Client: The site I want to bind, on a pentatricopeptide repeat-containing protein from Sapindales, mixes acidic, basic and nonpolar side chains across helices and loops. How does a nanobody match such a varied surface?

The target is: MSMVGDGFVVFSAILRRGFNLDVMTFTHLIKGLFTKGRPMEATRLLNKMIVFGCRPDVVTFATLIHGLCRSDNPIVALELHEHVVNGNSKYGVTCKPNIVWYGSIIDGLCKDGFTDKAKELFSKMKGNGCW

The starting nanobody is: QVQLQESGGGLVQAGGSLRLTCALSERTSFITIMGWFRQPPGKEREFVASLRRRRGTTHYTDSVKGRFTISRDNAENTLYLQMNSLKTEDTAVYYCAASENTRALREEDYDYWGQGTQVTVSS

Folding the sequences together gives this model.
């Protein structure tokens, strides 16, 4: 039961059946992995998406940020956030997070005792006019 | 790379107490669940206790409930198992384990393992 079901196995099965994957399909697969309690597999599927040539969009990243924060992974969410908002993102896109996005990461950082990181992010949020 | 190192095992008389410690390497923020397993002599490894790192939710196997307490110190990346009222059947090699999953009660749900520390409870 537990030996088959990571994102790579699901991804490979789809490719073997000749399906063309798009951003929406990848985002749904990512959501599914969060629902199954596999947040790091969901995050690794983002990398597969990029390698496959499918460009993530703002919905993809919001899905990951939300899922990571709800699964006790605020540091991973913060790292992803930094890549998305900076112009040299390895994902080839930038986007402007909203206050819910910032709030999720800040709350998660505080609960895990990363108060300095939370304060820094809060300052960046205010400096970017997302209040 | 996740590395786990157990310590605190040893010989103790029945009814006594022992505290096991597990040190986690740095850069392990993606670890959601930490736990303890044990392997009694001649038996398969079995679940003892787990803790959801951020939320503090704990689970215990029935035979240790009320006697063992799992806890953590996030500032030092450390997991503890306080073992009280020890019995001879608690004799085992104790393993620290960690999981990226948000639910992990079975051995296969854990991604990272320590080397083990021996606990021997004499009558």

Consultant: The structures and outcomes I describe are all computed predictions, with no experimental check. Numbering runs sequentially along each chain rather than by an antibody scheme.

At the start, the binder's CDR1 rests Ser29 against target Ile75 and Phe30 against target Met40. In CDR2, Arg52 and Arg55 form salt bridges with target Asp72, and Arg54 with target Asp112. In CDR3, Glu100 pairs with target Arg44, while Thr102 makes a backbone-to-backbone hydrogen bond with target Gly37.

Client: Can you tell me whether R106Q improves affinity for the target?

Consultant: No, predicted affinity is steady. Neither arginine nor glutamine at this CDR3 position keeps a lasting contact with the target, so the lost charge probably matters little. The starting design stays in place.

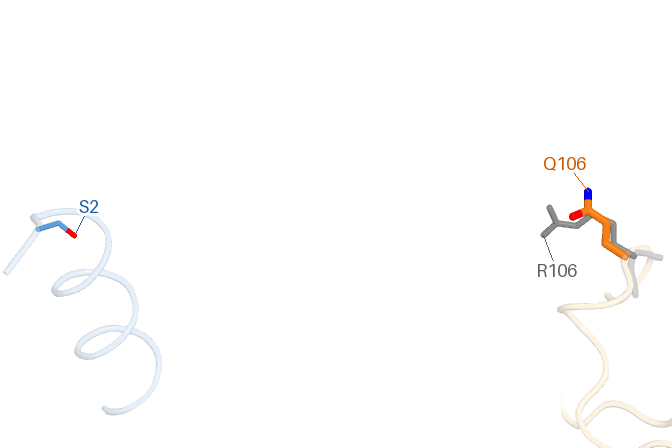
R106Q is shown with target Ser2, with the old side chain in gray, the new one in orange and the target in blue. In every panel, a dashed line is a polar contact in that particular model; the discussion ignores those that don't recur across predictions.

Client: Would S29H disrupt binding?

Consultant: No, it is predicted to enhance binding. Histidine keeps the serine's contact with target Ile75 and adds a hydrogen bond to target Glu79, plausibly because its polar ring reaches farther than a hydroxyl. Elsewhere, binder Arg54 loses its salt bridge to target Asp112 and settles against target Phe114. This variant becomes the best design so far.

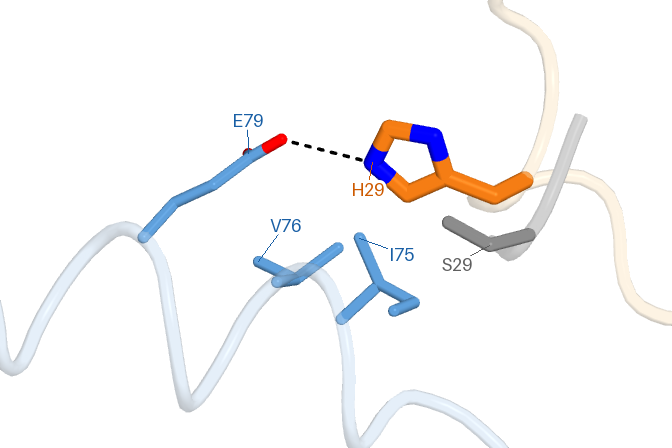
S29H is shown with target Ile75, Val76 and Glu79.

Client: Could R54K weaken the interaction?

Consultant: Unlikely; it is expected to stay similar. The arginine in CDR2 lies against target Asp112 and Phe114, whereas lysine lies against target Asp72 and Asp112. Either puts a positive charge beside an acidic patch, which may explain the tie. Binder His29 also loses its hydrogen bond to target Glu79. This variant is not kept.

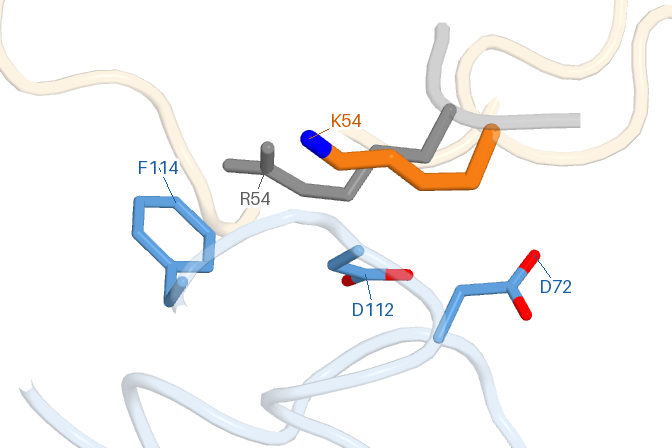
R54K is shown with target Asp72, Asp112 and Phe114.

Client: Would the nanobody bind better or worse after R54K and T102L together?

Consultant: Better, by prediction. Binder Lys54 again trades target Phe114 for Asp72. In CDR3, Leu102 keeps the backbone hydrogen bond to target Gly37 and the contact with target Ser71, but nestles against that glycine instead of target Pro39. Since R54K alone is neutral, the gain probably comes from leucine, whose larger nonpolar side chain may fit better between these target loops. Both substitutions are carried forward with His29.

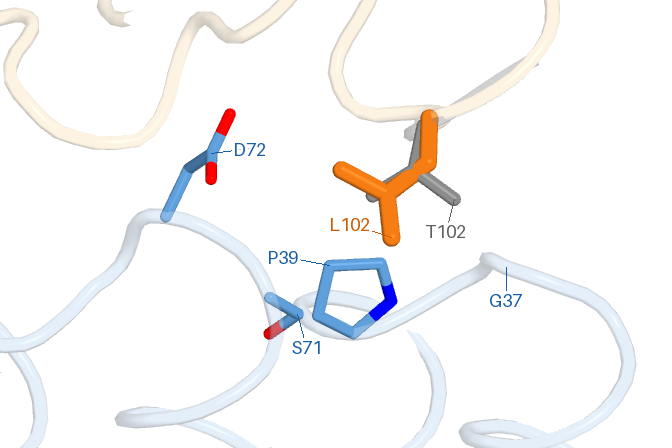
T102L is shown with target Gly37, Pro39, Ser71 and Asp72.

Client: Should L102I be avoided?

Consultant: Yes, modelled binding drops. Isoleucine retains the leucine's contacts and adds target Pro39, while binder Thr32 comes against target Asp72, so the contacts alone don't explain the loss. Isoleucine, like threonine, branches right next to the backbone, and that shape may suit the spot less well. Leu102 stays.

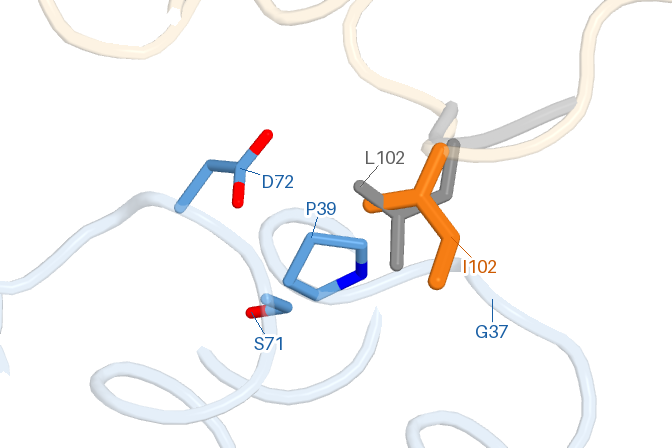
L102I is shown with target Gly37, Pro39, Ser71 and Asp72.

Client: I'd like to know whether H29S improves affinity.

Consultant: No, predicted affinity drops sharply. Both residues touch target Ile75, and in the best design so far histidine has no hydrogen bond to target Glu79 to lose. Serine may simply cover too little surface. There is also a shift in CDR2, where the salt bridge to target Asp112 passes from binder Arg55 to Lys54. His29 is retained.

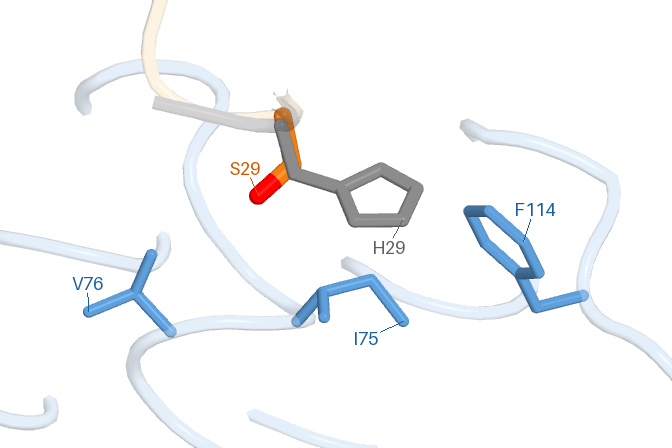
H29S is shown with target Ile75, Val76 and Phe114.

Client: Would R55N disrupt binding to the target?

Consultant: Yes, binding is predicted to be badly disrupted. Binder Arg55 lies along target Asp72 and forms salt bridges with both it and target Asp112. Asparagine, shorter and uncharged, holds no stable contact. Binder Lys54 picks up a salt bridge to target Asp72, but that apparently cannot replace an arginine spanning the acidic patch. Arg55 stays.

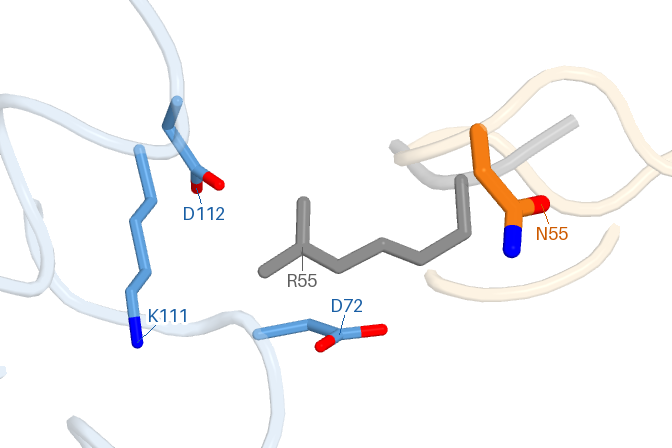
R55N is shown with target Asp72, Lys111 and Asp112.

Client: Could H29F weaken the interaction?

Consultant: Yes, it is expected to weaken it greatly. Phenylalanine touches more of the target, adding Val76 and Glu79 to Ile75. However, it sets a nonpolar ring against a carboxylate, which may be costly. As with serine, the salt bridge to target Asp112 moves from binder Arg55 to Lys54. I infer that this position favors both bulk and polarity, and histidine remains.

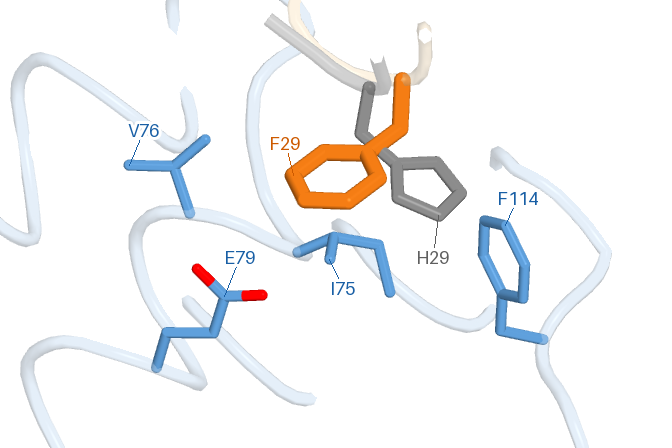
H29F is shown with target Ile75, Val76, Glu79 and Phe114.

Client: Would binding be better or worse after N101S?

Consultant: Worse, according to the prediction. Asn101 in CDR3 only grazes target Gly37 and Arg38, and serine does the same, while binder Lys54 gains a salt bridge to target Asp112. These contacts don't account for the decline. The substitution is dropped.

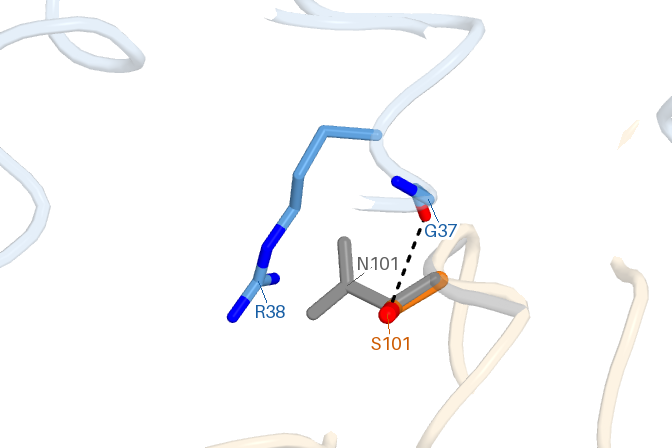
N101S is shown with target Gly37 and Arg38.

Client: Should I avoid E100R?

Consultant: Yes, computed binding falls steeply. Binder Glu100 leans on target Met40 and forms a salt bridge with target Arg44. With arginine there, the nanobody cannot be placed reliably, so I have no new contacts to describe. Reversing the charge presumably removes the attraction and may add repulsion. Glu100 stays.

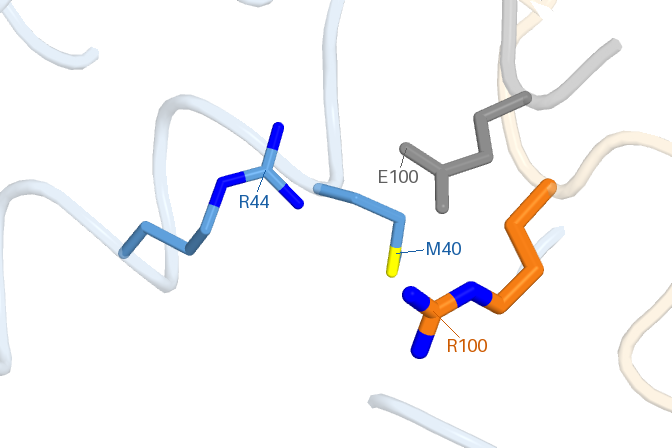
E100R is shown with target Met40 and Arg44.

Client: Can you say whether F30Y with N101K improves affinity?

Consultant: No, predicted affinity is much lower. In CDR1, Tyr30 sits against target Met40 as phenylalanine does. In CDR3, Lys101 brushes target Glu41 as well as Gly37 and Arg38, without forming a salt bridge. Binder Lys54 gains one to target Asp112. Tyrosine's hydroxyl could be unwelcome at a nonpolar contact, or lysine could be poorly placed, but neither can be singled out. Neither is kept.

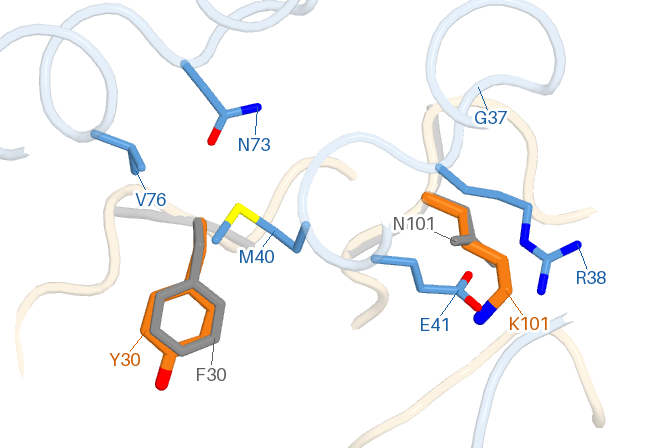
F30Y and N101K are shown with target Gly37, Arg38, Met40, Glu41, Asn73 and Val76.

Client: Would R52G disrupt binding?

Consultant: Yes, severely, in the prediction. Glycine has no side chain to replace the salt bridge from binder Arg52 to target Asp72, and it may also loosen CDR2. The effects spread: binder Lys54 takes over from Arg55 in pairing with target Asp112, and binder Arg103 loses its hydrogen bond to the backbone of target Thr35. Arg52 is retained.

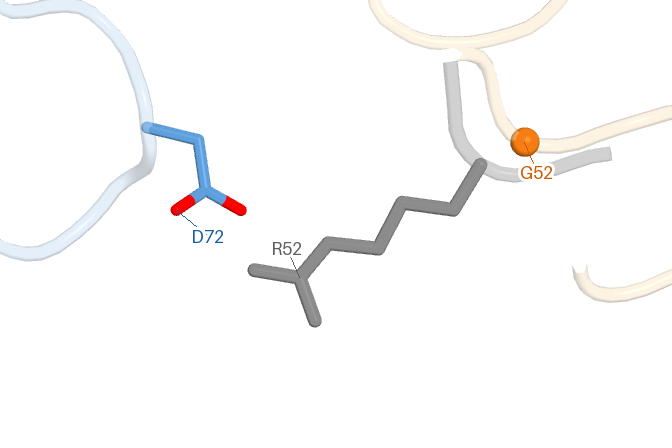
R52G is shown with target Asp72.

Client: Could R52P together with R103S weaken the interaction?

Consultant: Yes, the pair is predicted to weaken it. Binder Pro52 gives up the salt bridge to target Asp72, and Ser103 in CDR3 gives up the arginine's hydrogen bonds to the backbone of target Thr35 and Lys36. Neither new residue holds on to the target, and target Asp112 again switches from binder Arg55 to Lys54. A new hydrogen bond from binder Arg53 to the backbone of target Asp72 may be why the loss is milder than with R52G. I can't divide the effect between the substitutions, and both are set aside.

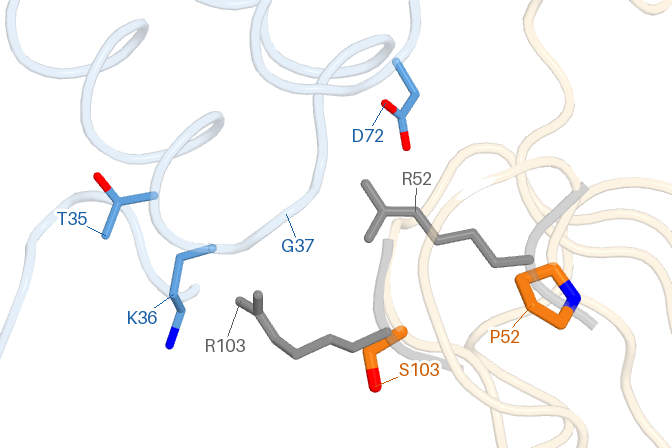
R52P and R103S are shown with target Thr35, Lys36, Gly37 and Asp72.

Client: Would the nanobody bind better or worse with H29W and L102Q?

Consultant: Far worse, as modelled. In the best design so far, His29 meets target Ile75 and Leu102 meets target Gly37 and Ser71, but this variant yields no trustworthy arrangement to compare. Tryptophan may be too bulky, or glutamine too polar, and either or both could be responsible. The histidine and leucine stay.

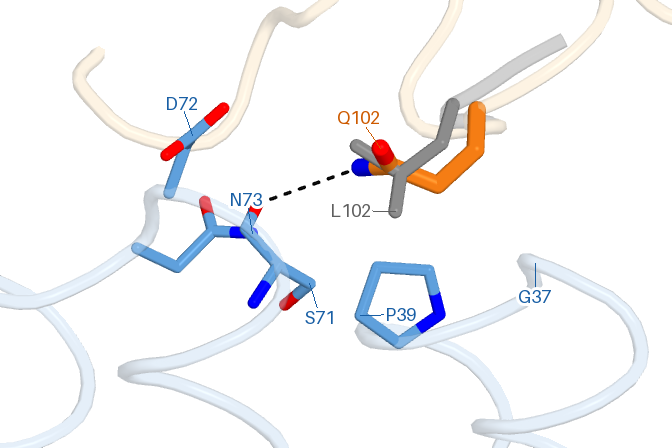
L102Q is shown with target Gly37, Pro39, Ser71, Asp72 and Asn73.

Client: Is E100S one to avoid?

Consultant: Yes, predicted binding drops a long way, and how the nanobody sits becomes uncertain. Serine lacks the charge that pairs binder Glu100 with target Arg44, and most of the length that reaches target Met40. Since a neutral residue also fares so poorly, losing the glutamate seems enough to do the damage, even without repulsion. Glu100 is kept.

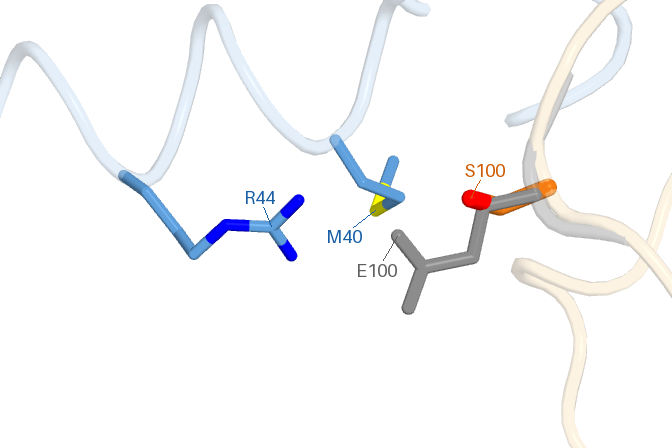
E100S is shown with target Met40 and Arg44.

Client: Does L102S improve affinity for the target?

Consultant: No, computed affinity falls heavily, and no dependable binding geometry emerges. Serine could in principle make the same backbone hydrogen bond to target Gly37, so the likelier cause is the loss of leucine's nonpolar bulk against target Gly37 and Ser71. That packing may help hold CDR3 in position. Leu102 remains.

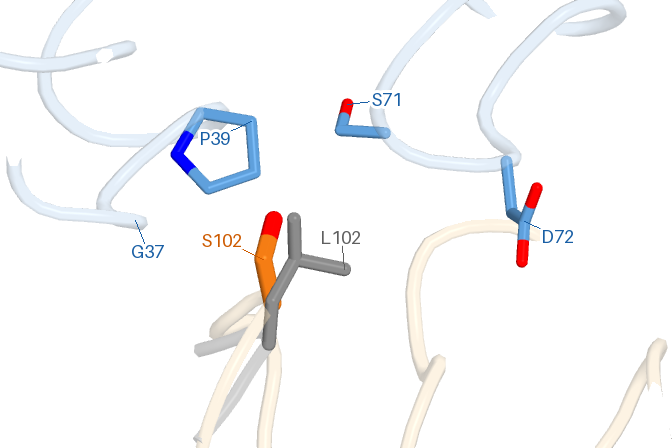
L102S is shown with target Gly37, Pro39, Ser71 and Asp72.

Client: Would N101R disrupt binding?

Consultant: No, it is predicted to enhance binding. Where asparagine only skims the surface, binder Arg101 lies against target Arg38 and forms a salt bridge with target Glu41. This brings like charges close, but arginines can stack their flat ends, especially with a carboxylate nearby, and the salt bridge probably outweighs the repulsion. Lysine makes no such bridge in the variant that also carries F30Y, so reach and shape may matter alongside charge. This becomes the best design so far.

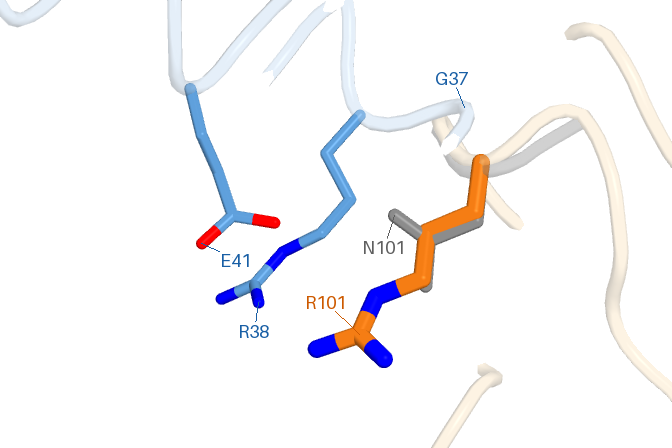
N101R is shown with target Gly37, Arg38 and Glu41.

Client: Could R52Q with R55E weaken the interaction?

Consultant: Yes, it is expected to be far weaker, with the complex too uncertain for its contacts to be read. The variant removes the binder arginines that pair with target Asp72 and Asp112, and introduces a negative charge that the patch would probably repel. That agrees with the other variants at these positions, though each substitution's share is unknown. Neither is adopted.

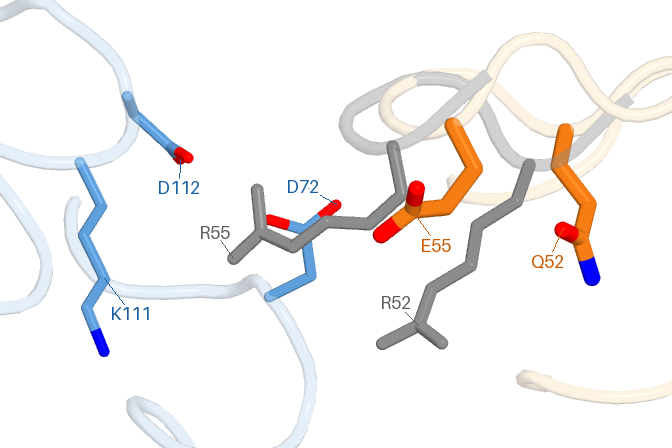
R52Q and R55E are shown with target Asp72, Lys111 and Asp112.

Client: Which design is best overall?

Consultant: The one carrying S29H, R54K, N101R and T102L. It is predicted to bind far better than the starting nanobody, and its interface is modelled with confidence.

Its sequence is: QVQLQESGGGLVQAGGSLRLTCALSERTHFITIMGWFRQPPGKEREFVASLRRKRGTTHYTDSVKGRFTISRDNAENTLYLQMNSLKTEDTAVYYCAASERLRALREEDYDYWGQGTQVTVSS

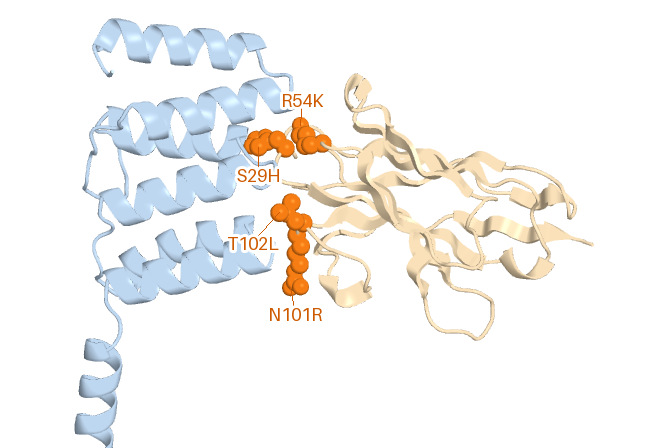
The whole final complex is shown with the target in pale blue, the binder in pale orange and the side chains that differ from the start as orange spheres.

Client: So what does this target want from a binder?

Consultant: The predictions favor matching charge patch by patch. Target Asp72 and Asp112 call for arginines at binder positions 52 and 55, while position 54 takes lysine or arginine about equally. In CDR3, they favor glutamate at 100 for target Arg44 and, right beside it, arginine at 101 for target Glu41.

Around those charges, they favor particular shapes: histidine at binder position 29 against target Ile75, and leucine at 102, with its backbone bonded to target Gly37. Binder Phe30 on target Met40 and binder Arg103 on the backbone of target Thr35 and Lys36 look worth keeping, though neither is changed on its own. Binder position 106 tolerates glutamine.

The predictions argue against removing or reversing the charges at binder positions 52, 55 and 100, and against serine or phenylalanine at 29, serine at 101, and isoleucine or serine at 102. Touching more of the target does not by itself improve predicted binding, as Phe29 and Ile102 in the binder show; the side chain's shape and polarity also seem to need to suit what it touches.